The target is the bacterial NADH-quinone oxidoreductase subunit NuoE.

Target sequence: MSFEFSEAGRREFDRLLTRYPDRMAVVLPALHLAQRELGYVSDEAIVHIAERVGTSPAYVEGVATFYTMYRRTPVGKYHVQICRNISCSLLGAEHLIEHVSKKLGVAPGETTPDGRFTLEKVECLGSCGTAPVMMVNDDYHENLTAESIDRILEGLA

Starting minibinder: QSKRRRRQRRIYIKLAIYVVFNNPDEDEKRLFARLLKKGMFKLDEEEREYIKEEFEYVKKKYEKQ

Predicted structure:
């Protein structure tokens, strides 16, 4: 099954192709665009991006897997990532991961039965100075407590 | 890590540098700057020093345009 951007996505991709002196740089924002449209980066999206940029699917795959922000499999409506690195662990991130796991009824790597939440542990969200940190999709939430996490998750539709 | 993997990581990081400096949207610039920072954590100190030099080179090149 082939991948197609939406009409708006196609216009943005065409604009990206003219923005950078090195077209290989387009791969990153194109992957982000695809993830925004699909919720994850499919194999078909990788092939499509490679064709439009003029590079190999293997190269695009390498970029996508190097950066942990890009999801390669479908995820729930809300992709919840909690940082587990040493700085975050010293500030209680593992406790918060256990808290969210119990609250949602899923282990890290799993999606809730209603398809709303996918929980993941990640090694770094790039915001260690404001630990504990959680992302919900593309939104960063910092200086977390169990209470603030509950408020955030309960506020999602 | 093998020398090949190190070269690949450096290439991926250089792409993020280009994206950050050429993105006119402040929200997207912040997003890709965070992505760049995450990628830098995967590098050892020698690799980081190399990338800092590349960062300054790219910065100067695009600011002249």
């Amino acid at each position: 099954m082939s991948f197609e951007f939406s009409e708006a996505g196609r216009r943005e991709f065409d604009r990206l192709l003219t923005r950078y002196p090195d077209r290989m740089a387009v791969v990153l924002p194109a992957l982000h665009l695809a993830q925004r449209e699909l919720g994850y980066v499919s194999d078909e999206a990788i092939v499509h991006i490679a064709e439009r940029v003029g590079t190999s699917p293997a190269y695009v795959e390498g970029v996508a897997t190097f950066y942990t922000m890009y999801r390669r499999t479908p995820v729930g409506k809300y992709h919840v990532q909690i940082c587990r690195n040493i700085s975050c662990s010293l500030l209680g991130a593992e406790h918060l991961i256990e808290h969210v796991s119990k609250k949602l009824g899923v282990a890290p790597g799993e999606t809730t039965p209603d398809g709303r939440f996918t929980l993941e542990k990640v090694e770094c969200l790039g915001s260690c100075g404001t630990a504990p940190v959680m992302m919900v999709n593309d939104d960063y939430h910092e200086n977390l407590t169990a209470e603030s996490i509950d408020r955030i998750l309960e506020g999602l539709a | 890590q093998s020398k090949r993997r190190r070269r690949q990581r450096r290439i991926y990081i250089k792409l993020a540098i280009y994206v950050v400096f050429n993105n006119p949207d402040e929200d997207e610039k912040r997003l890709f700057a965070r992505l760049l920072k995450k990628g830098m954590f995967k590098l050892d100190e020698e690799e980081r020093e190399y990338i800092k030099e590349e960062f300054e080179y790219v910065k100067k090149k695009y600011e002249k345009q």

All structures here are computed, so every effect on binding is a prediction rather than a measurement.

## Design 1

The first mutation is E to Y at position 28, in the binder's second helix, where the glutamate forms a salt bridge with target R19 and sits near the like-charged E12. The design is predicted to bind worse than the start, which remains the incumbent. It has no reliable placement on the target, so contacts cannot explain the loss.

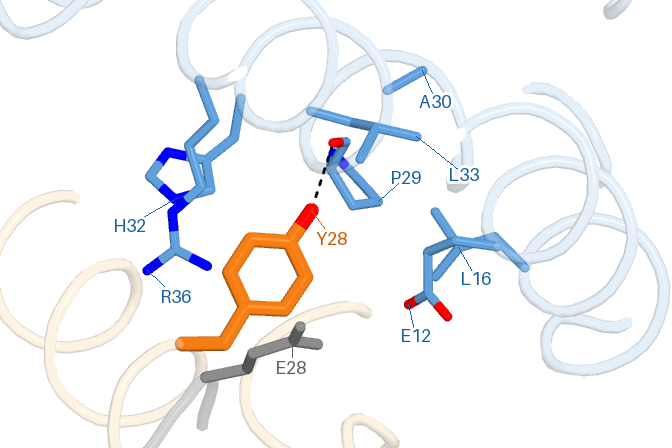
E to Y at position 28, with the old side chain gray, the new one orange, and target residues including E12, H32 and R36 blue. Only one of the repeated predictions is pictured each time, with dashes for its possible hydrogen bonds; some don't hold up in repeat predictions, and the text doesn't count them.

## Design 2

E to Q at position 28 replaces the same partner of target R19 with a similarly sized amide. Predicted binding is worse. The pose is uncertain, though the result hints that charge matters here.

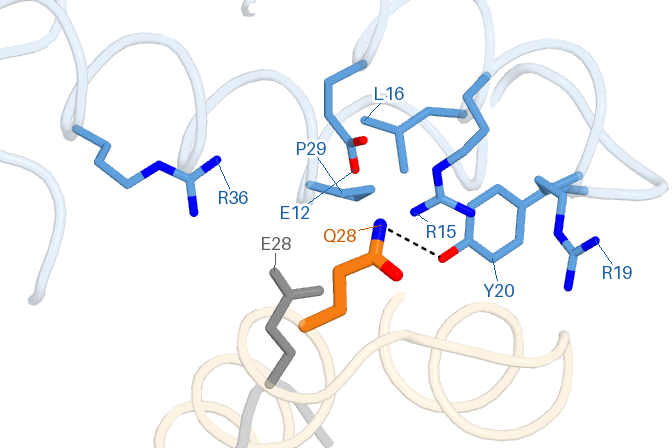
E to Q at position 28, with target E12, R19 and R36.

## Design 3

P to E at position 24 changes a binder loop residue resting against target R19. Predicted binding is essentially unchanged, and the proline stays. The glutamate only grazes target R15 and R19. Binder E28 loses both its salt bridge and its proximity to target E12, changes that may offset each other.

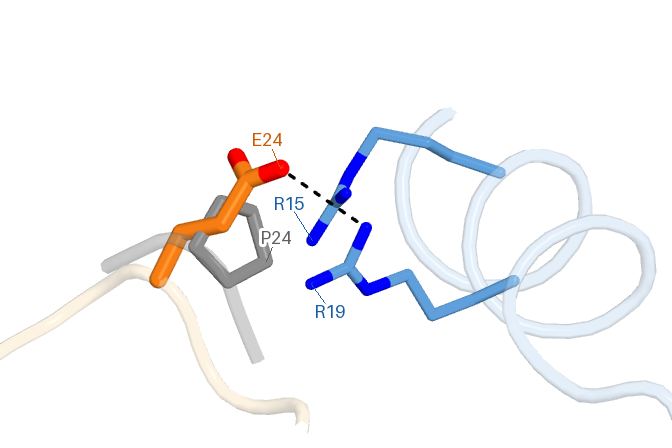
P to E at position 24, with target R15 and R19.

## Design 4

E to S at position 28 puts a small hydroxyl in place of the acid paired with target R19. This design is predicted to bind worse, and its pose is unreliable. Three neutral replacements of different sizes now suggest a preference for negative charge, and binder E28 stays.

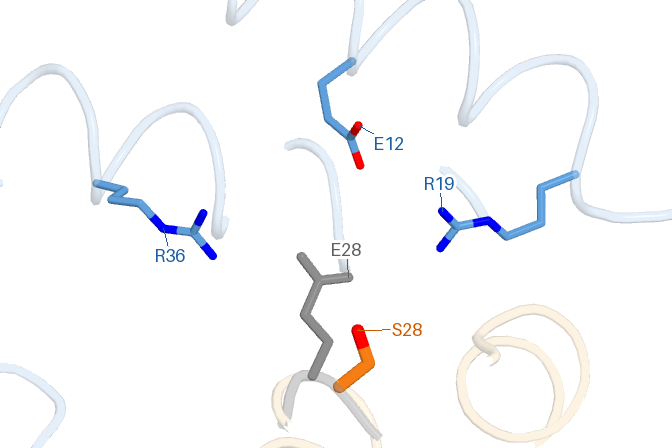
E to S at position 28, laid onto the earlier design's pose, with target E12, R19 and R36.

## Design 5

In the first helix, Y to R at position 18 replaces a ring that brushes target Y20, D22 and A25. The variant is predicted to bind worse and is set aside. Without a trustworthy pose, the cause remains open.

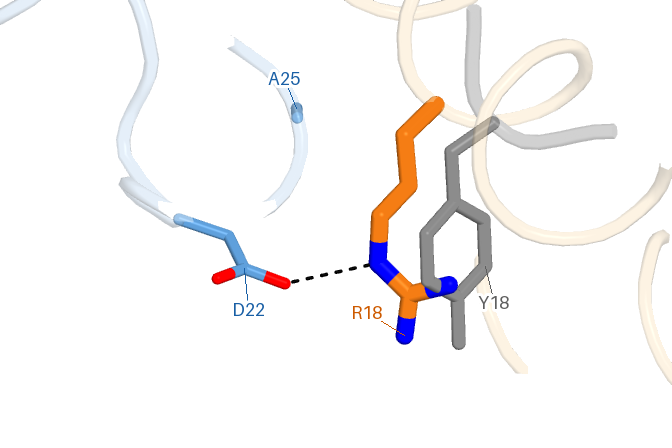
Y to R at position 18, with target D22 and A25.

## Design 6

L to E at position 35 alters a second-helix leucine lying against target L28, Y67, M69 and Y70. The design is predicted to bind better and becomes the incumbent. The glutamate still touches target Y67 and M69, and hydrogen-bonds to the T68 side chain and the backbone of T68 and M69. This loop apparently offers polar groups that a carboxylate can satisfy and leucine cannot.

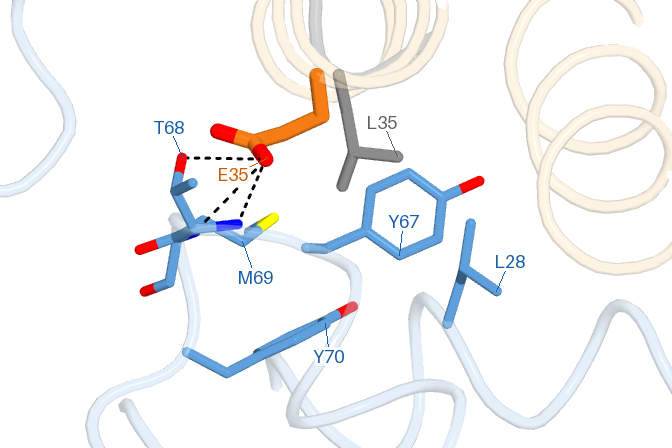
L to E at position 35, with target L28 and Y67 through Y70.

## Design 7

One turn along, G to L at position 39 replaces a glycine that scarcely reaches target F66. Predicted binding is better, so the mutation is carried forward. The leucine settles against target F66 and Y67, probably covering aromatic surface that glycine leaves open.

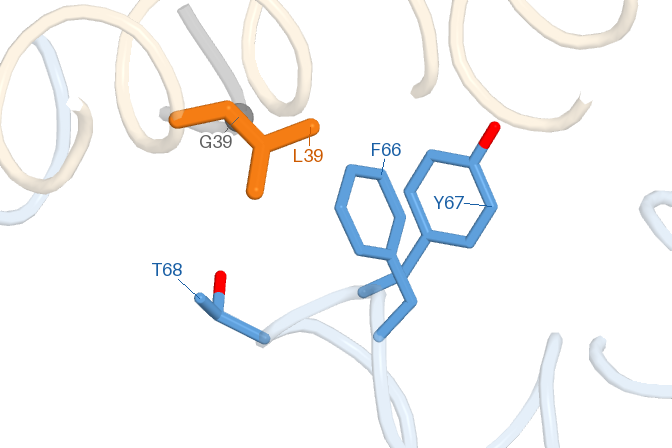
G to L at position 39, with target F66, Y67 and T68.

## Design 8

N to F at position 22 changes the end of the first helix, where asparagine contacts target Y20. This design is predicted to bind far better and takes over as incumbent. The phenylalanine lies against target Y20 and P21 and makes a backbone hydrogen bond to R19. A broad nonpolar face likely suits the tyrosine and proline rings better than a small amide does.

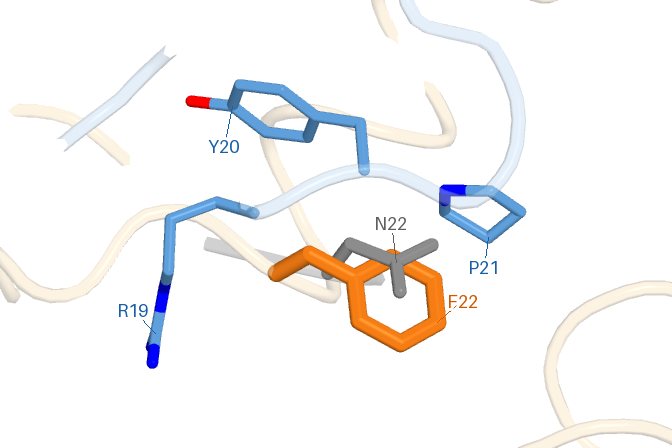
N to F at position 22, with target R19, Y20 and P21.

## Design 9

Y to N at position 12 removes a first-helix ring that touches target G62, V63 and F66, at a residue with a backbone hydrogen bond to Y67. The design is predicted to bind about as well as the incumbent, which stands. Asparagine retains that bond and contacts target F66 and Y67, suggesting the ring is dispensable.

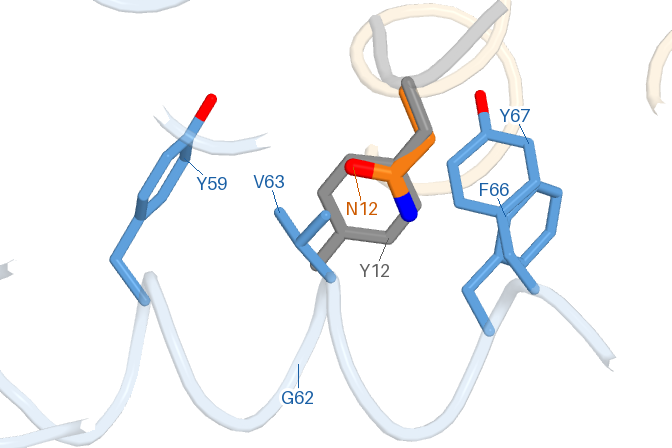
Y to N at position 12, with target G62, V63, F66 and Y67.

## Design 10

F to V at position 32 shrinks a second-helix residue set against target L28, P29 and M69. Predicted binding holds level, and the mutation is not kept. Valine only skims target L28 and M69, but new contacts from binder E28, L31 and E35 may compensate.

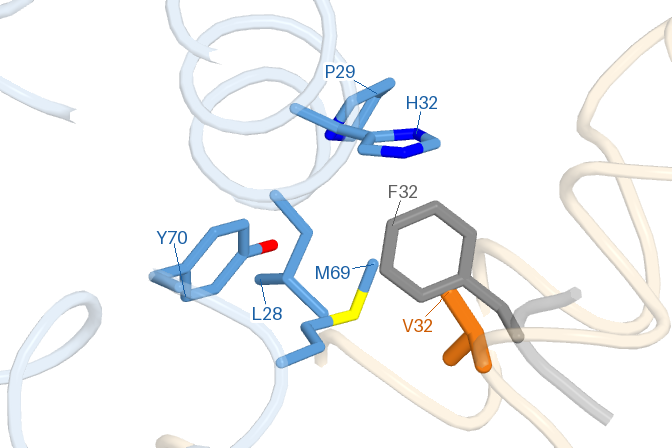
F to V at position 32, with target L28, P29 and M69.

## Design 11

Two second-helix mutations come together: E to P at position 26, which has no lasting target contact, and F to E at position 32, which meets target L28, P29 and M69. The pair is predicted to bind far worse and is dropped. The proline makes no stable contact either, while the glutamate grazes target L28, M69 and Y70. A charge beside nonpolar surface could be costly, as could proline in a helix, but their effects cannot be separated.

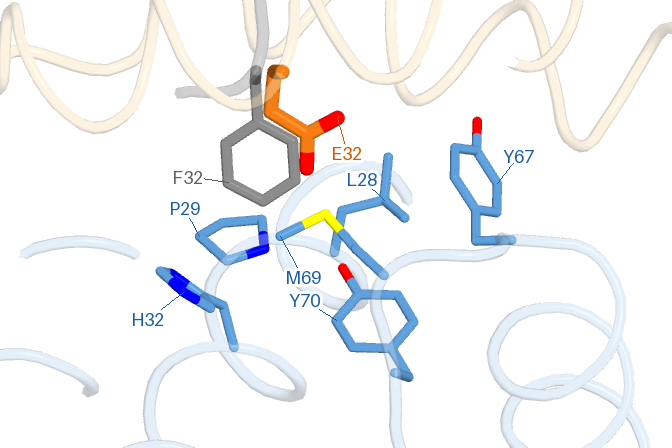
F to E at position 32, with target L28, P29, M69 and Y70.

## Design 12

D to K at position 27 accompanies R to K at position 34, both in the second helix. The aspartate has no consistent partner, and the arginine leans on target Y140. Predicted to bind better, this becomes the incumbent. Binder K27 touches target D138 and forms a salt bridge with D139. Binder K34 keeps target Y140, adding a hydrogen bond to S127 and a salt bridge with E142. Both plausibly complement this acidic stretch, though neither can be credited alone.

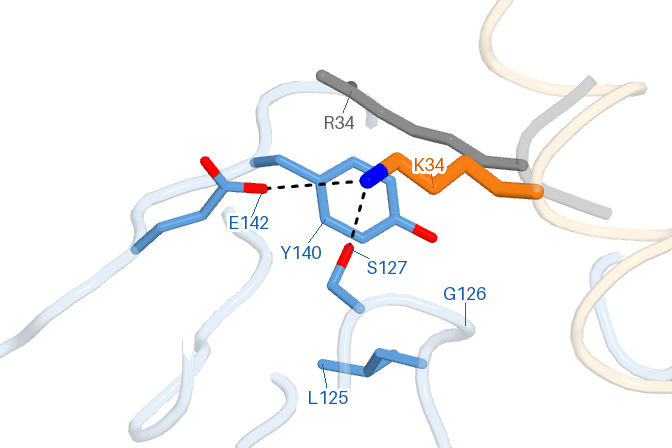
R to K at position 34, with target S127, Y140 and E142.

## Design 13

Y to V at position 18 trims a residue that now rests on target P21, D22 and A25. Binding is predicted to be worse, so tyrosine stays. Valine reaches target P21 and A25 but misses D22. Since arginine also fares worse, on an earlier incumbent, the ring may matter more than length alone.

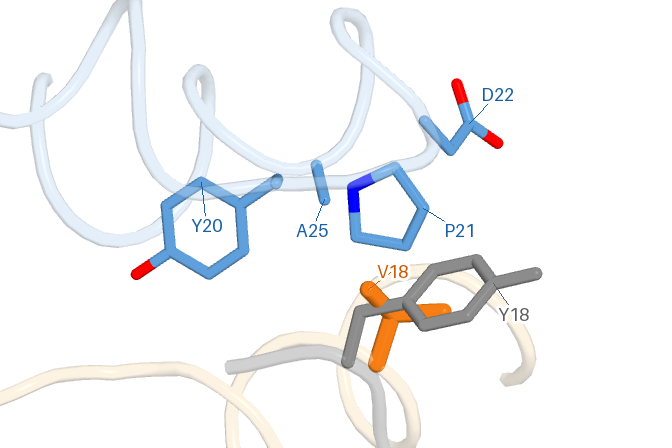
Y to V at position 18, with target P21, D22 and A25.

## Design 14

Y to F at position 12 is paired with F to W at position 22. The old rings contact target G62, V63 and F66, and target Y20 and P21, respectively. Predicted binding hardly moves, and neither is adopted. Binder F12 adds packing with target Y59 and Y67, while binder W22 keeps its neighbors but loses the backbone hydrogen bond to target R19. The mutations may each be neutral, or may cancel.

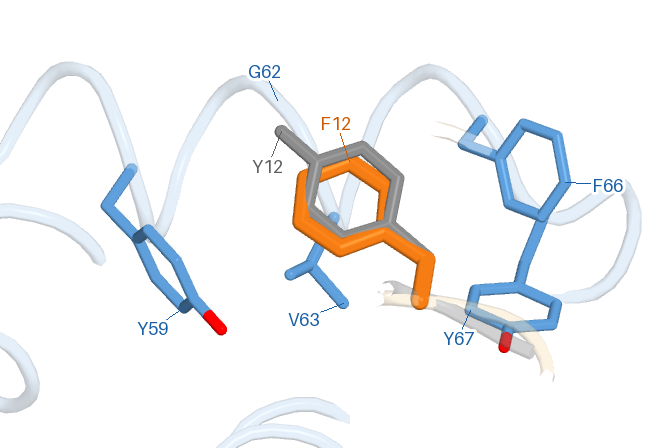
Y to F at position 12, with target Y59, G62, V63, F66 and Y67.

## Design 15

R to W at position 9 replaces a first-helix arginine lying along target F66. The design is predicted to bind much like the incumbent, which remains. Tryptophan touches the same residue, apparently offering no more than arginine does.

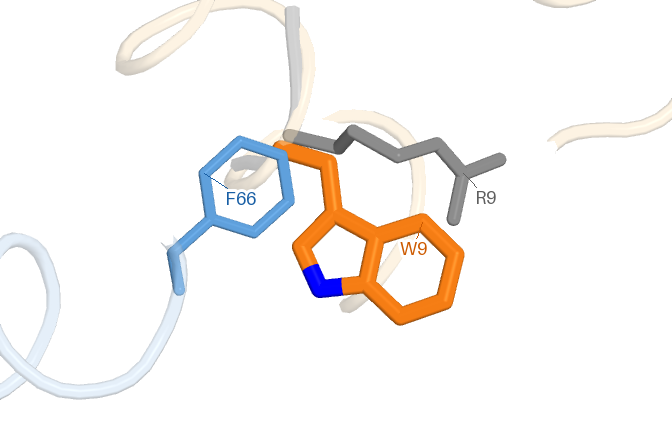
R to W at position 9, with target F66.

## Design 16

V to I at position 19 adds one carbon to a first-helix residue nestled against target Y20 and L28. The variant is predicted to bind worse, and valine is retained. Isoleucine also reaches target A25 and P29, but binder F32 loses its contact with that proline, which suggests crowding.

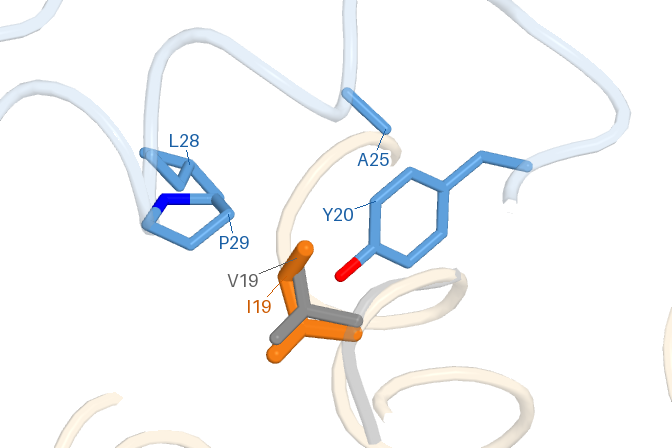
V to I at position 19, with target Y20, A25, L28 and P29.

## What the predictions favor

Design 12 is the best overall and is predicted to bind far better than the start. It carries the new residues F22, K27, K34, E35 and L39.

Final sequence: QSKRRRRQRRIYIKLAIYVVFFNPDEKEKRLFAKELKKLMFKLDEEEREYIKEEFEYVKKKYEKQ

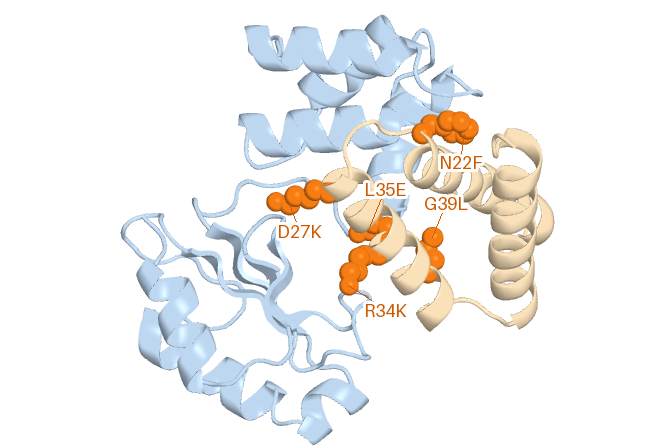
The final complex, with the target pale blue, the binder pale orange, and side chains that differ from the start as orange spheres.

The binder's first two helices carry most of the modelled interface. On the first, the predictions favor aromatic rings at positions 18 and 22, against the target loop around P21, and a compact valine at 19. Binder I13 and L15 supply nonpolar contacts but are untested, while positions 9 and 12 tolerate the replacements tried.

On the second helix, they favor glutamate at 28, which ends up beside target H32 and R36, glutamate at 35 against the target's Y67 to M69 loop, and leucine at 39 over target F66. Lysines at 27 and 34, taken together, suit target D139 and E142. Position 32 accepts either phenylalanine or valine.

The predictions argue against neutralizing position 28, removing the ring at 18, enlarging 19, or combining an acid at 32 with proline at 26.